Biochemist: The target is a DUF7644 domain-containing protein, possibly just one domain of it: MNKFKKWFNKKILGNINSVYKVTYKYTTQSGREEDLVIRVIESNTVKAKYKADDLVMSKIAYKDNIKFVNIREE

The starting nanobody, numbered sequentially like the target, is: QVQLQESGGGLVQPGGSLRLSCAASGLITDSNWMSWYRQAPGKERELVATTFSGDGEPQYADSVKGRFTISRDNAKNTVSLQMNSLKPEDTAVYYCNLEDLEGSSSIEYWGQGTQVTVSS

Computed backbone of the complex, before any changes:
Amino acid sequence: MNKFKKWFNKKILGNINSVYKVTYKYTTQSGREEDLVIRVIESNTVKAKYKADDLVMSKIAYKDNIKFVNIREE
Amino acid sequence: QVQLQESGGGLVQPGGSLRLSCAASGLITDSNWMSWYRQAPGKERELVATTFSGDGEPQYADSVKGRFTISRDNAKNTVSLQMNSLKPEDTAVYYCNLEDLEGSSSIEYWGQGTQVTVSS
């Protein structure tokens, strides 16, 4: 069973935890604006936003231009 | 930071073939999806083919089944799309996509795109 299927199965088995899609917008080095999408499993929007923000800080080099756009439960 | 670089696009006559490549650089996990999307003018971006870094068969859009083949080299973090029997309706900008899974999260990265034009 692949990790993506395990992730969905965890959502199905844990009714209080949901997959949240968190979208940011950033400007590339070439000046192009692009979306950055992160998905997290959490119990509420606030925790999901914090987890996504932490991942952005750890993985994205050009943080100066990154802006939160929205978060929604999937 | 992870970056994706596509190559292999171009102009080809109907019935021809092209091979697209995408190299991922940076630190990624051993659990990730690499995919090809395409977007024609005035249309929404659509999934063409996707493959996981582990076990499983690739998945394809119905419109390309039997004509396109996705393959990957996990050691080099490179994905390719062999495109055979090309049609004018395959004309689009093709984008490489990486979804890197880490713990209970995933992060999605996009390449800049490569133009494929199928025309007489």
């Amino acid at each position: 069973m692949n990790k993506f299927k395990k992730w969905f199965n965890k959502k199905i088995l844990g009714n209080i935890n949901s997959v949240y899609k968190v979208t940011y917008k950033y400007t590339t080095q070439s000046g192009r604006e692009e979306d950055l999408v992160i998905r997290v499993i959490e119990s509420n929007t606030v925790k999901a936003k914090y987890k996504a923000d932490d991942l952005v800080m750890s993985k994205i080099a050009y943080k100066d231009n990154i802006k939160f756009v929205n978060i929604r439960e999937e | 930071q992870v970056q994706l670089q596509e190559s292999g696009g171009g102009l080809v006559q109907p019935g021809g073939s092209l091979r697209l490549s995408c190299a991922a650089s940076g630190l990624i996990t051993d659990s990730n999806w690499m995919s090809w999307y395409r977007q024609a003018p005035g249309k929404e971006r659509e999934l063409v083919a996707t493959t996981f870094s582990g076990d499983g068969e690739p998945q394809y859009a119905d419109s390309v089944k039997g004509r396109f083949t996705i393959s990957r080299d996990n050691a080099k973090n490179t994905v390719s799309l062999q495109m055979n029997s090309l049609k004018p309706e395959d004309t689009a900008v093709y984008y490489c996509n990486l979804e890197d899974l880490e713990g209970s999260s995933s992060i999605e990265y996009w390449g800049q795109g490569t133009q494929v034009t199928v025309s007489s």

Structural biologist: All the structures and binding effects here are computed, and none is measured.

Biochemist: The first trial is S106E, in the binder's CDR3. What does the serine touch?

Structural biologist: Its backbone hydrogen-bonds to that of the target's R39. The mutation is expected to reduce affinity, so the starting design remains our template, the best so far. The variant has no reliable placement on the target. Perhaps a long side chain disturbs the backbone pairing.

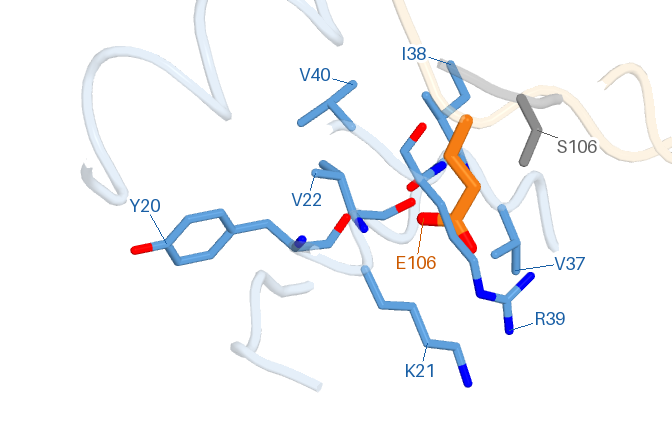
S106E overlaid on the template's pose near target V37, I38 and R39, with the old side chain gray, the new one orange and target residues blue. Here and below, any dashes link polar atoms that lie close in one sampled model; the discussion ignores those that don't recur across predictions.

Biochemist: What about F52Q, in CDR2?

Structural biologist: F52 has no consistent contact with the target. Glutamine is expected to enhance affinity greatly, and it enters the template. Q52 makes no lasting contact either, but the binder shifts: its W33 packs against the target's K3 and W7, and its E99 forms a salt bridge with K3. The benefit is probably indirect, through how the neighboring loops sit.

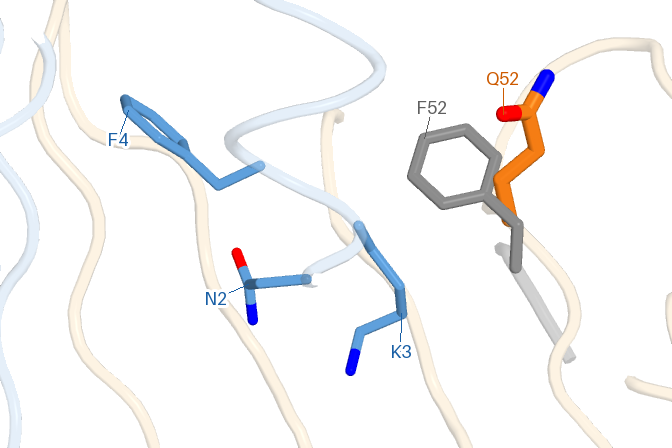
F52Q with target N2, K3 and F4.

Biochemist: And S105D, in CDR3?

Structural biologist: S105 rests against the target's V40. We expect aspartate to reduce affinity, so serine stays. D105 gains a salt bridge to the target's K51, a hydrogen bond to the I41 backbone and packing against L55. However, the binder moves, its W33 and E99 lose K3, and its L101 loses F4. Those losses may outweigh the local gains.

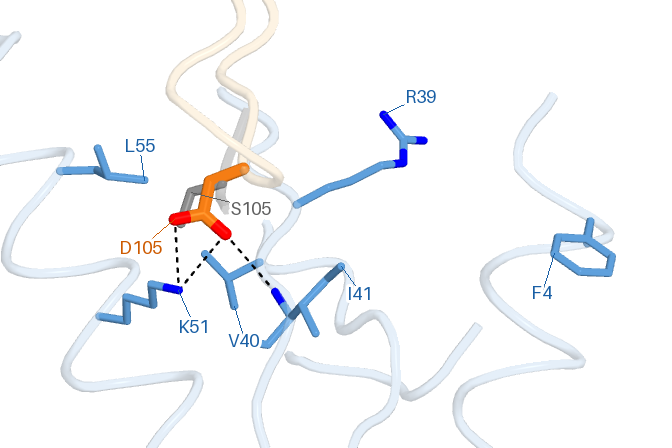
S105D with target V40, I41, K51 and L55.

Biochemist: How does a trial combining L101D, S104T and S105W fare?

Structural biologist: Beforehand, these CDR3 residues meet the target as follows: L101 lies against F4 and W7, S104 hydrogen-bonds to K51, and S105 touches V40. The combination is expected to enhance affinity and becomes the template.

D101 only grazes W7 and K10, T104 pairs backbones with I41, and W105 spreads over V40, L55 and K59. The binder's framework R45 gains a salt bridge to E34, though it also nears the like-charged R32. Packing on F4 is lost, as is the binder's E102 bridge to K59. Tryptophan plausibly suits that largely nonpolar patch, but this trial cannot separate the mutations.

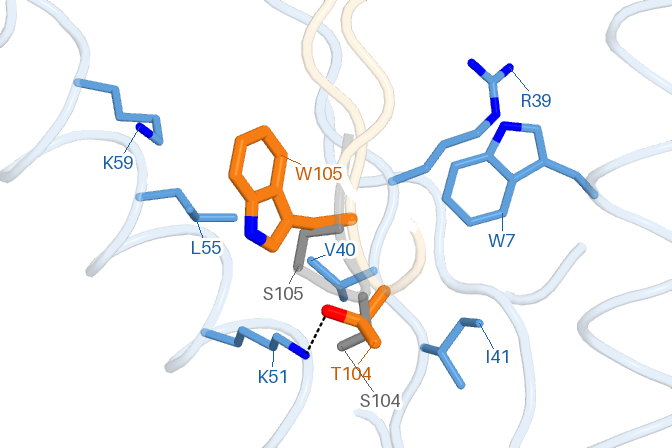
S105W and S104T with target V40, I41, K51, L55 and K59.

Biochemist: What happens with T50A, D101P and E108D together?

Structural biologist: T50, in CDR2, brushes the target's K3. In CDR3, D101 grazes W7 and K10, and E108 pairs backbones with V37. A large reduction in affinity is expected, and the template stands. No dependable binding arrangement emerges. Proline might distort the loop, or aspartate might favor an extended strand less than glutamate does, but neither is tested alone.

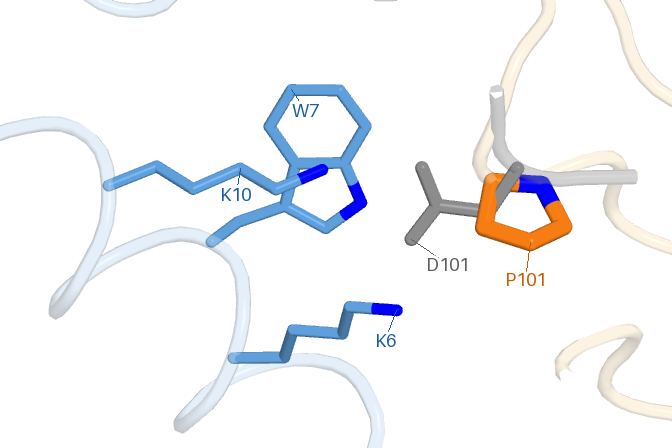
D101P overlaid on the template's pose, with target K6, W7 and K10.

Biochemist: What does S31D do in CDR1?

Structural biologist: S31 makes no persistent contact with the target. Affinity is expected to stay about the same, and we keep serine. D31 finds no steady partner either, so adding negative charge near this lysine-rich target seems insufficient in itself.

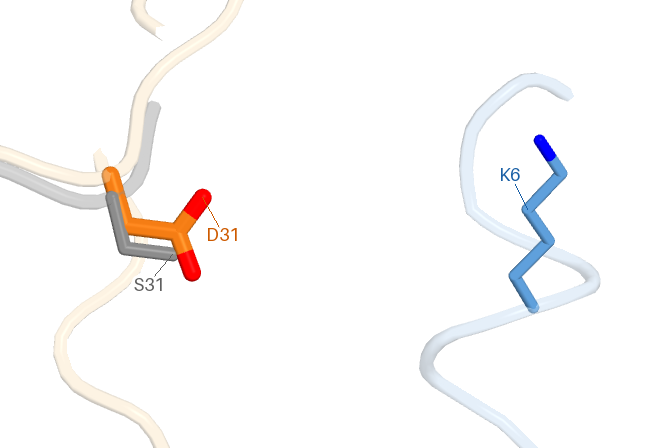
S31D with target K6.

Biochemist: Back in CDR3, what about W105G?

Structural biologist: The tryptophan covers the target's V40, L55 and K59. Removing it is expected to reduce affinity, so it stays. Glycine scarcely reaches R39, V40 and L55. The binder shifts, recovering its E102 bridge to K59 but losing R45's bridge to E34. This supports a contribution from the ring's broad packing, although glycine may also loosen the backbone.

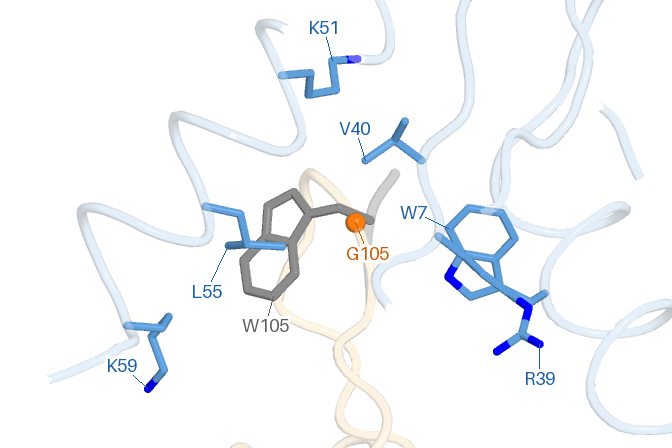
W105G with target V40, L55 and K59.

Biochemist: And I107S, in the same loop?

Structural biologist: I107 packs against the target's I38 and K59. With serine, affinity is expected to fall sharply, and the template keeps isoleucine. The variant cannot be placed with confidence. A small polar group probably cannot replace the nonpolar contact with I38 and the hydrocarbon part of the lysine.

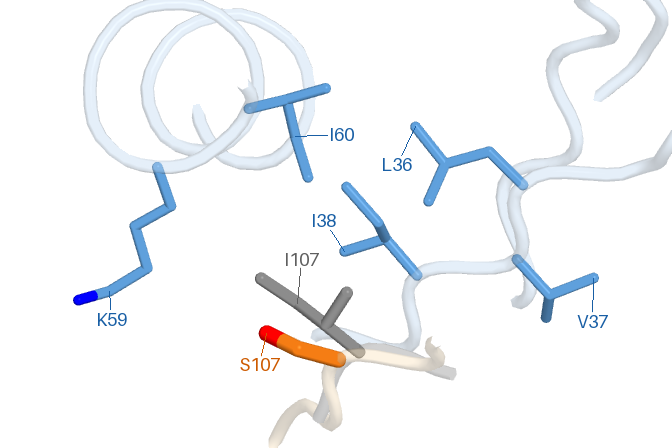
I107S overlaid on the template's pose, with target I38, K59 and I60.

Biochemist: How about T50S, G103S and T104L as a set?

Structural biologist: T50 lightly touches the target's K3, G103's backbone hydrogen-bonds to K10, and T104 pairs backbones with I41. The set is expected to reduce affinity greatly and is not kept. S50 still brushes K3, and L104 retains the pairing while adding packing on I41. S103 loses the K10 bond and only skims I41. The loop may need glycine's flexibility or a smaller residue at 104, but the effects are entangled.

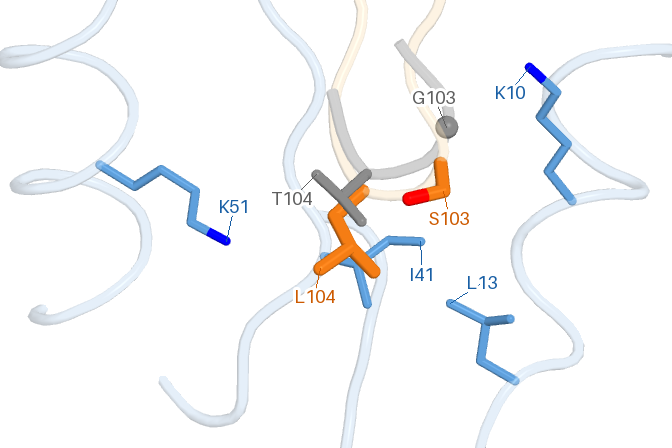
T104L and G103S with target K10, L13, I41 and K51.

Biochemist: What does I107V do?

Structural biologist: It shortens the side chain lying against the target's I38 and K59. The expected result is a steep drop in affinity, so I107 remains. Valine makes only glancing contact with L36, V37, I38 and I60. Being nonpolar and branched is apparently not enough, and the position seems to need isoleucine's reach.

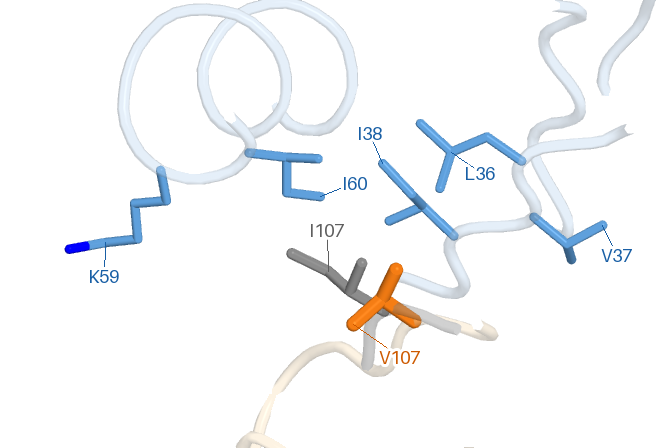
I107V with target L36, V37, I38, K59 and I60.

Biochemist: And E99D, also in CDR3?

Structural biologist: In the current template's model, E99 forms a salt bridge with the target's R39. Aspartate is expected to reduce affinity, leaving glutamate in place. D99 lacks that bridge and only just reaches K3. The charge is the same, so the shorter side chain probably holds it too far from a partner.

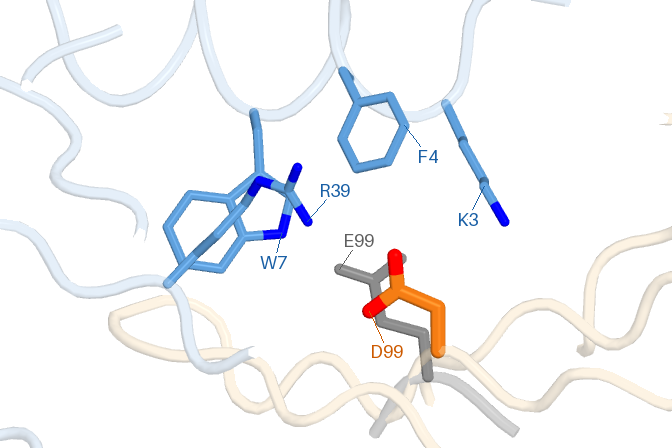
E99D with target K3 and R39.

Biochemist: What comes of N97I, G103H and T104D together?

Structural biologist: All lie in CDR3. N97 grazes the target's K3, G103's backbone bonds to K10, and T104 pairs with I41. These mutations are expected to reduce affinity, and the template is unchanged. Both backbone interactions survive, and D104 adds a salt bridge to K51. But I97 has no stable contact, and the binder's R45 loses its bridge to E34. No single cause stands out, though once again a bridge to K51 comes without a net gain.

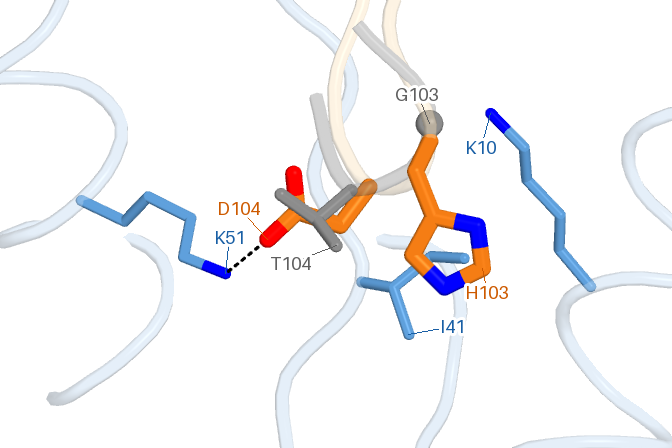
T104D and G103H with target K10, I41 and K51.

Biochemist: What about T104I alone?

Structural biologist: T104 makes that backbone bond to the target's I41. We expect isoleucine to reduce affinity substantially, so threonine stays. The bond persists, and the contacts don't explain the loss. Together with the set containing leucine, this suggests that larger nonpolar side chains suit the position poorly.

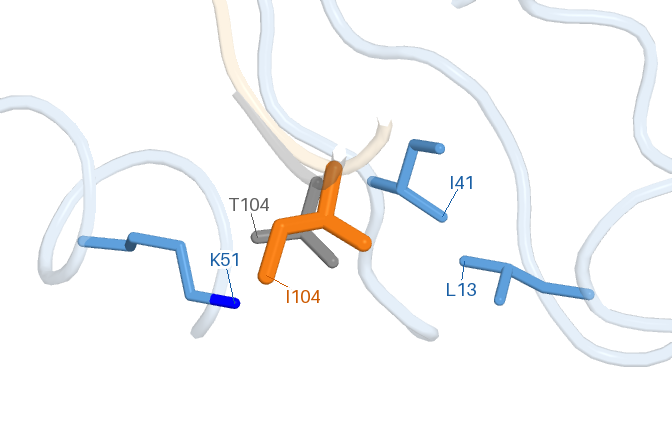
T104I with target L13, I41 and K51.

Biochemist: In CDR1, how does W33Y fare?

Structural biologist: W33 lies against the target's K3. Tyrosine is expected to enhance affinity, and it joins the template. Y33 packs against both K3 and K6, while the binder's Q59 gains contact with M1 and its W110 hydrogen-bonds to E34. The smaller ring may fit better along the lysines' hydrocarbon chains, letting the binder settle elsewhere too.

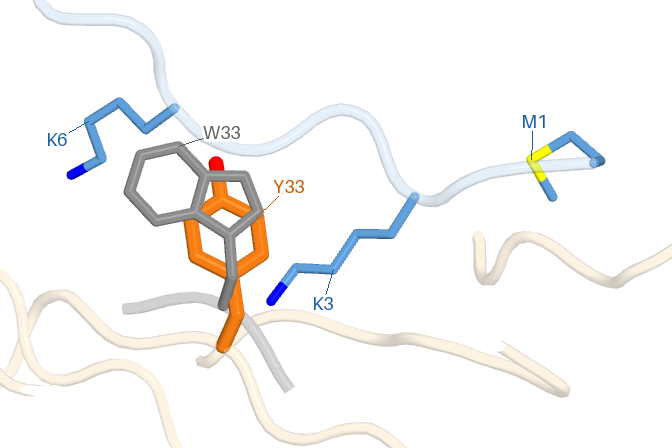
W33Y with target M1, K3 and K6.

Biochemist: And Y109F, in CDR3?

Structural biologist: Y109 packs on the target's I60. Dropping its hydroxyl is expected to reduce affinity, so tyrosine is retained. F109 touches L36 as well as I60, but the binder shifts. Its V2 and Q3 gain contacts, while its Q1 loses the target's A61 and its Y33 loses K6. The hydroxyl may help set the orientation, although no specific partner for it is evident.

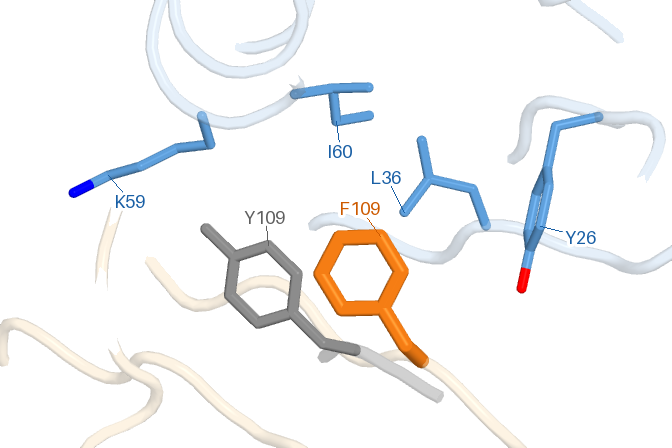
Y109F with target Y26, L36, K59 and I60.

Biochemist: What happens when Y33F, T50M and Y109Q are combined?

Structural biologist: Y33 rests on the target's K3 and K6, T50 on K3, and Y109 on I60. Affinity is expected to be greatly reduced, and none of these is carried forward. The binder sits in a different arrangement, with F33 and M50 making no consistent contact and Q109 only skimming Y26, E34 and D35. Disturbing separate parts of the interface at once may be responsible, but the blame cannot be apportioned.

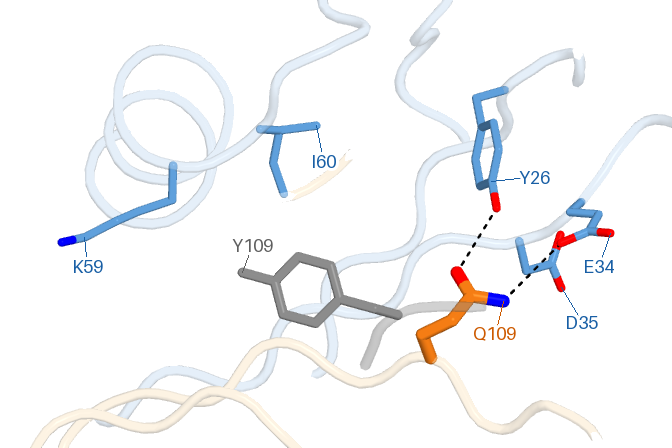
Y109Q with target Y26, E34, D35 and I60.

Biochemist: What about S106K?

Structural biologist: S106 still pairs backbones with the target's R39. Lysine is expected to reduce affinity sharply, so serine stays. The pairing holds, but the binder's Y33 loses K6, its Q59 loses M1, and its E99 loses a salt bridge, which in this template goes to K3. Repulsion from R39 could contribute, but glutamate also fared poorly here, so side-chain size is the likelier shared problem.

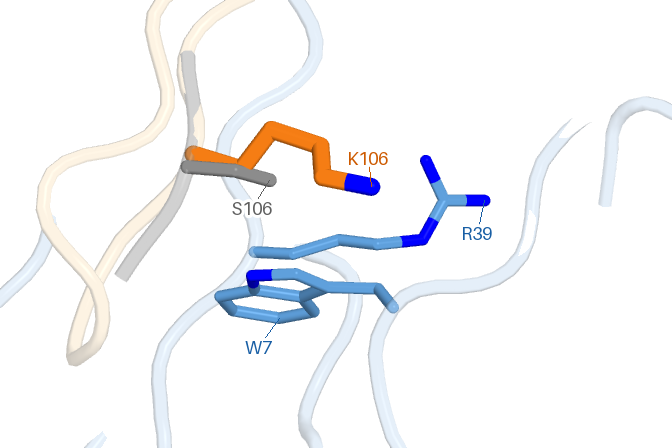
S106K with target W7 and R39.

Biochemist: And I107L?

Structural biologist: I107 continues to pack against the target's I38 and K59. A large loss of affinity is expected with leucine, and the template holds. The variant has no trustworthy placement. Leucine matches isoleucine in size but branches farther from the backbone, so alongside serine and valine it suggests that shape, length and nonpolar character all matter.

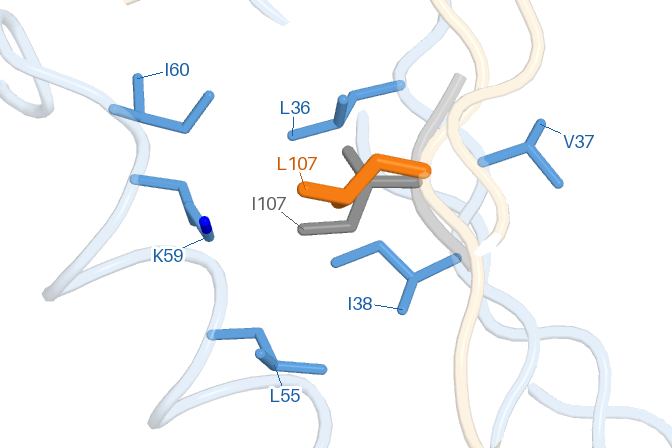
I107L overlaid on the template's pose, with target L36, I38, K59 and I60.

Biochemist: Which design comes out best overall?

Structural biologist: The one carrying W33Y, F52Q, L101D, S104T and S105W: QVQLQESGGGLVQPGGSLRLSCAASGLITDSNYMSWYRQAPGKERELVATTQSGDGEPQYADSVKGRFTISRDNAKNTVSLQMNSLKPEDTAVYYCNLEDDEGTWSIEYWGQGTQVTVSS

It is expected to have much higher affinity than the starting nanobody, although its modelled interface is only moderately confident.

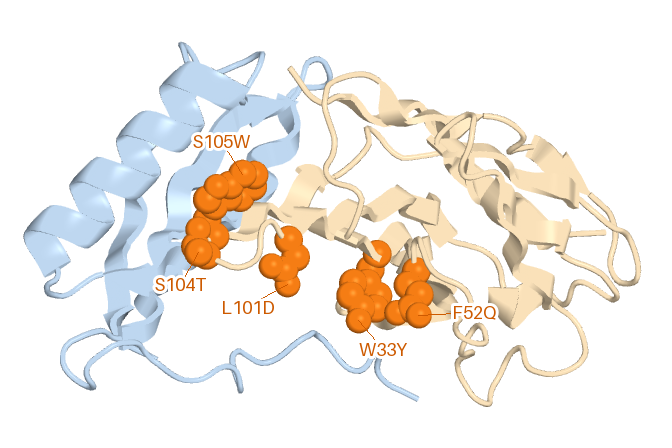
The whole final complex, with the target pale blue, the binder pale orange and side chains that differ from the start as orange spheres.

Biochemist: So what does this target want from a binder?

Structural biologist: The predictions favor a CDR3 that runs along the target's strand, with the backbones of binder residues 104, 106 and 108 pairing with I41, R39 and V37. They favor small polar side chains at 104 and 106, here threonine and serine. Between the paired positions, they favor tryptophan at 105 over the target's V40, L55 and K59, and specifically isoleucine at 107 against I38 and K59. Tyrosine is preferred at 109, on I60.

Around that core, the models favor tyrosine at binder position 33 against K3 and K6, glutamate at 99 to reach K3 or R39, and glutamine over phenylalanine at 52. The framework adds contacts, with Q1 on the target's I60 and A61, and R45 and W110 on E34.

The predictions argue against long charged side chains at 106, larger nonpolar ones at 104, glycine or aspartate at 105, and even conservative replacements at 99, 107 and 109. They also caution against judging a mutation by one new salt bridge, since the rest of the binder may lose more than that contact gains.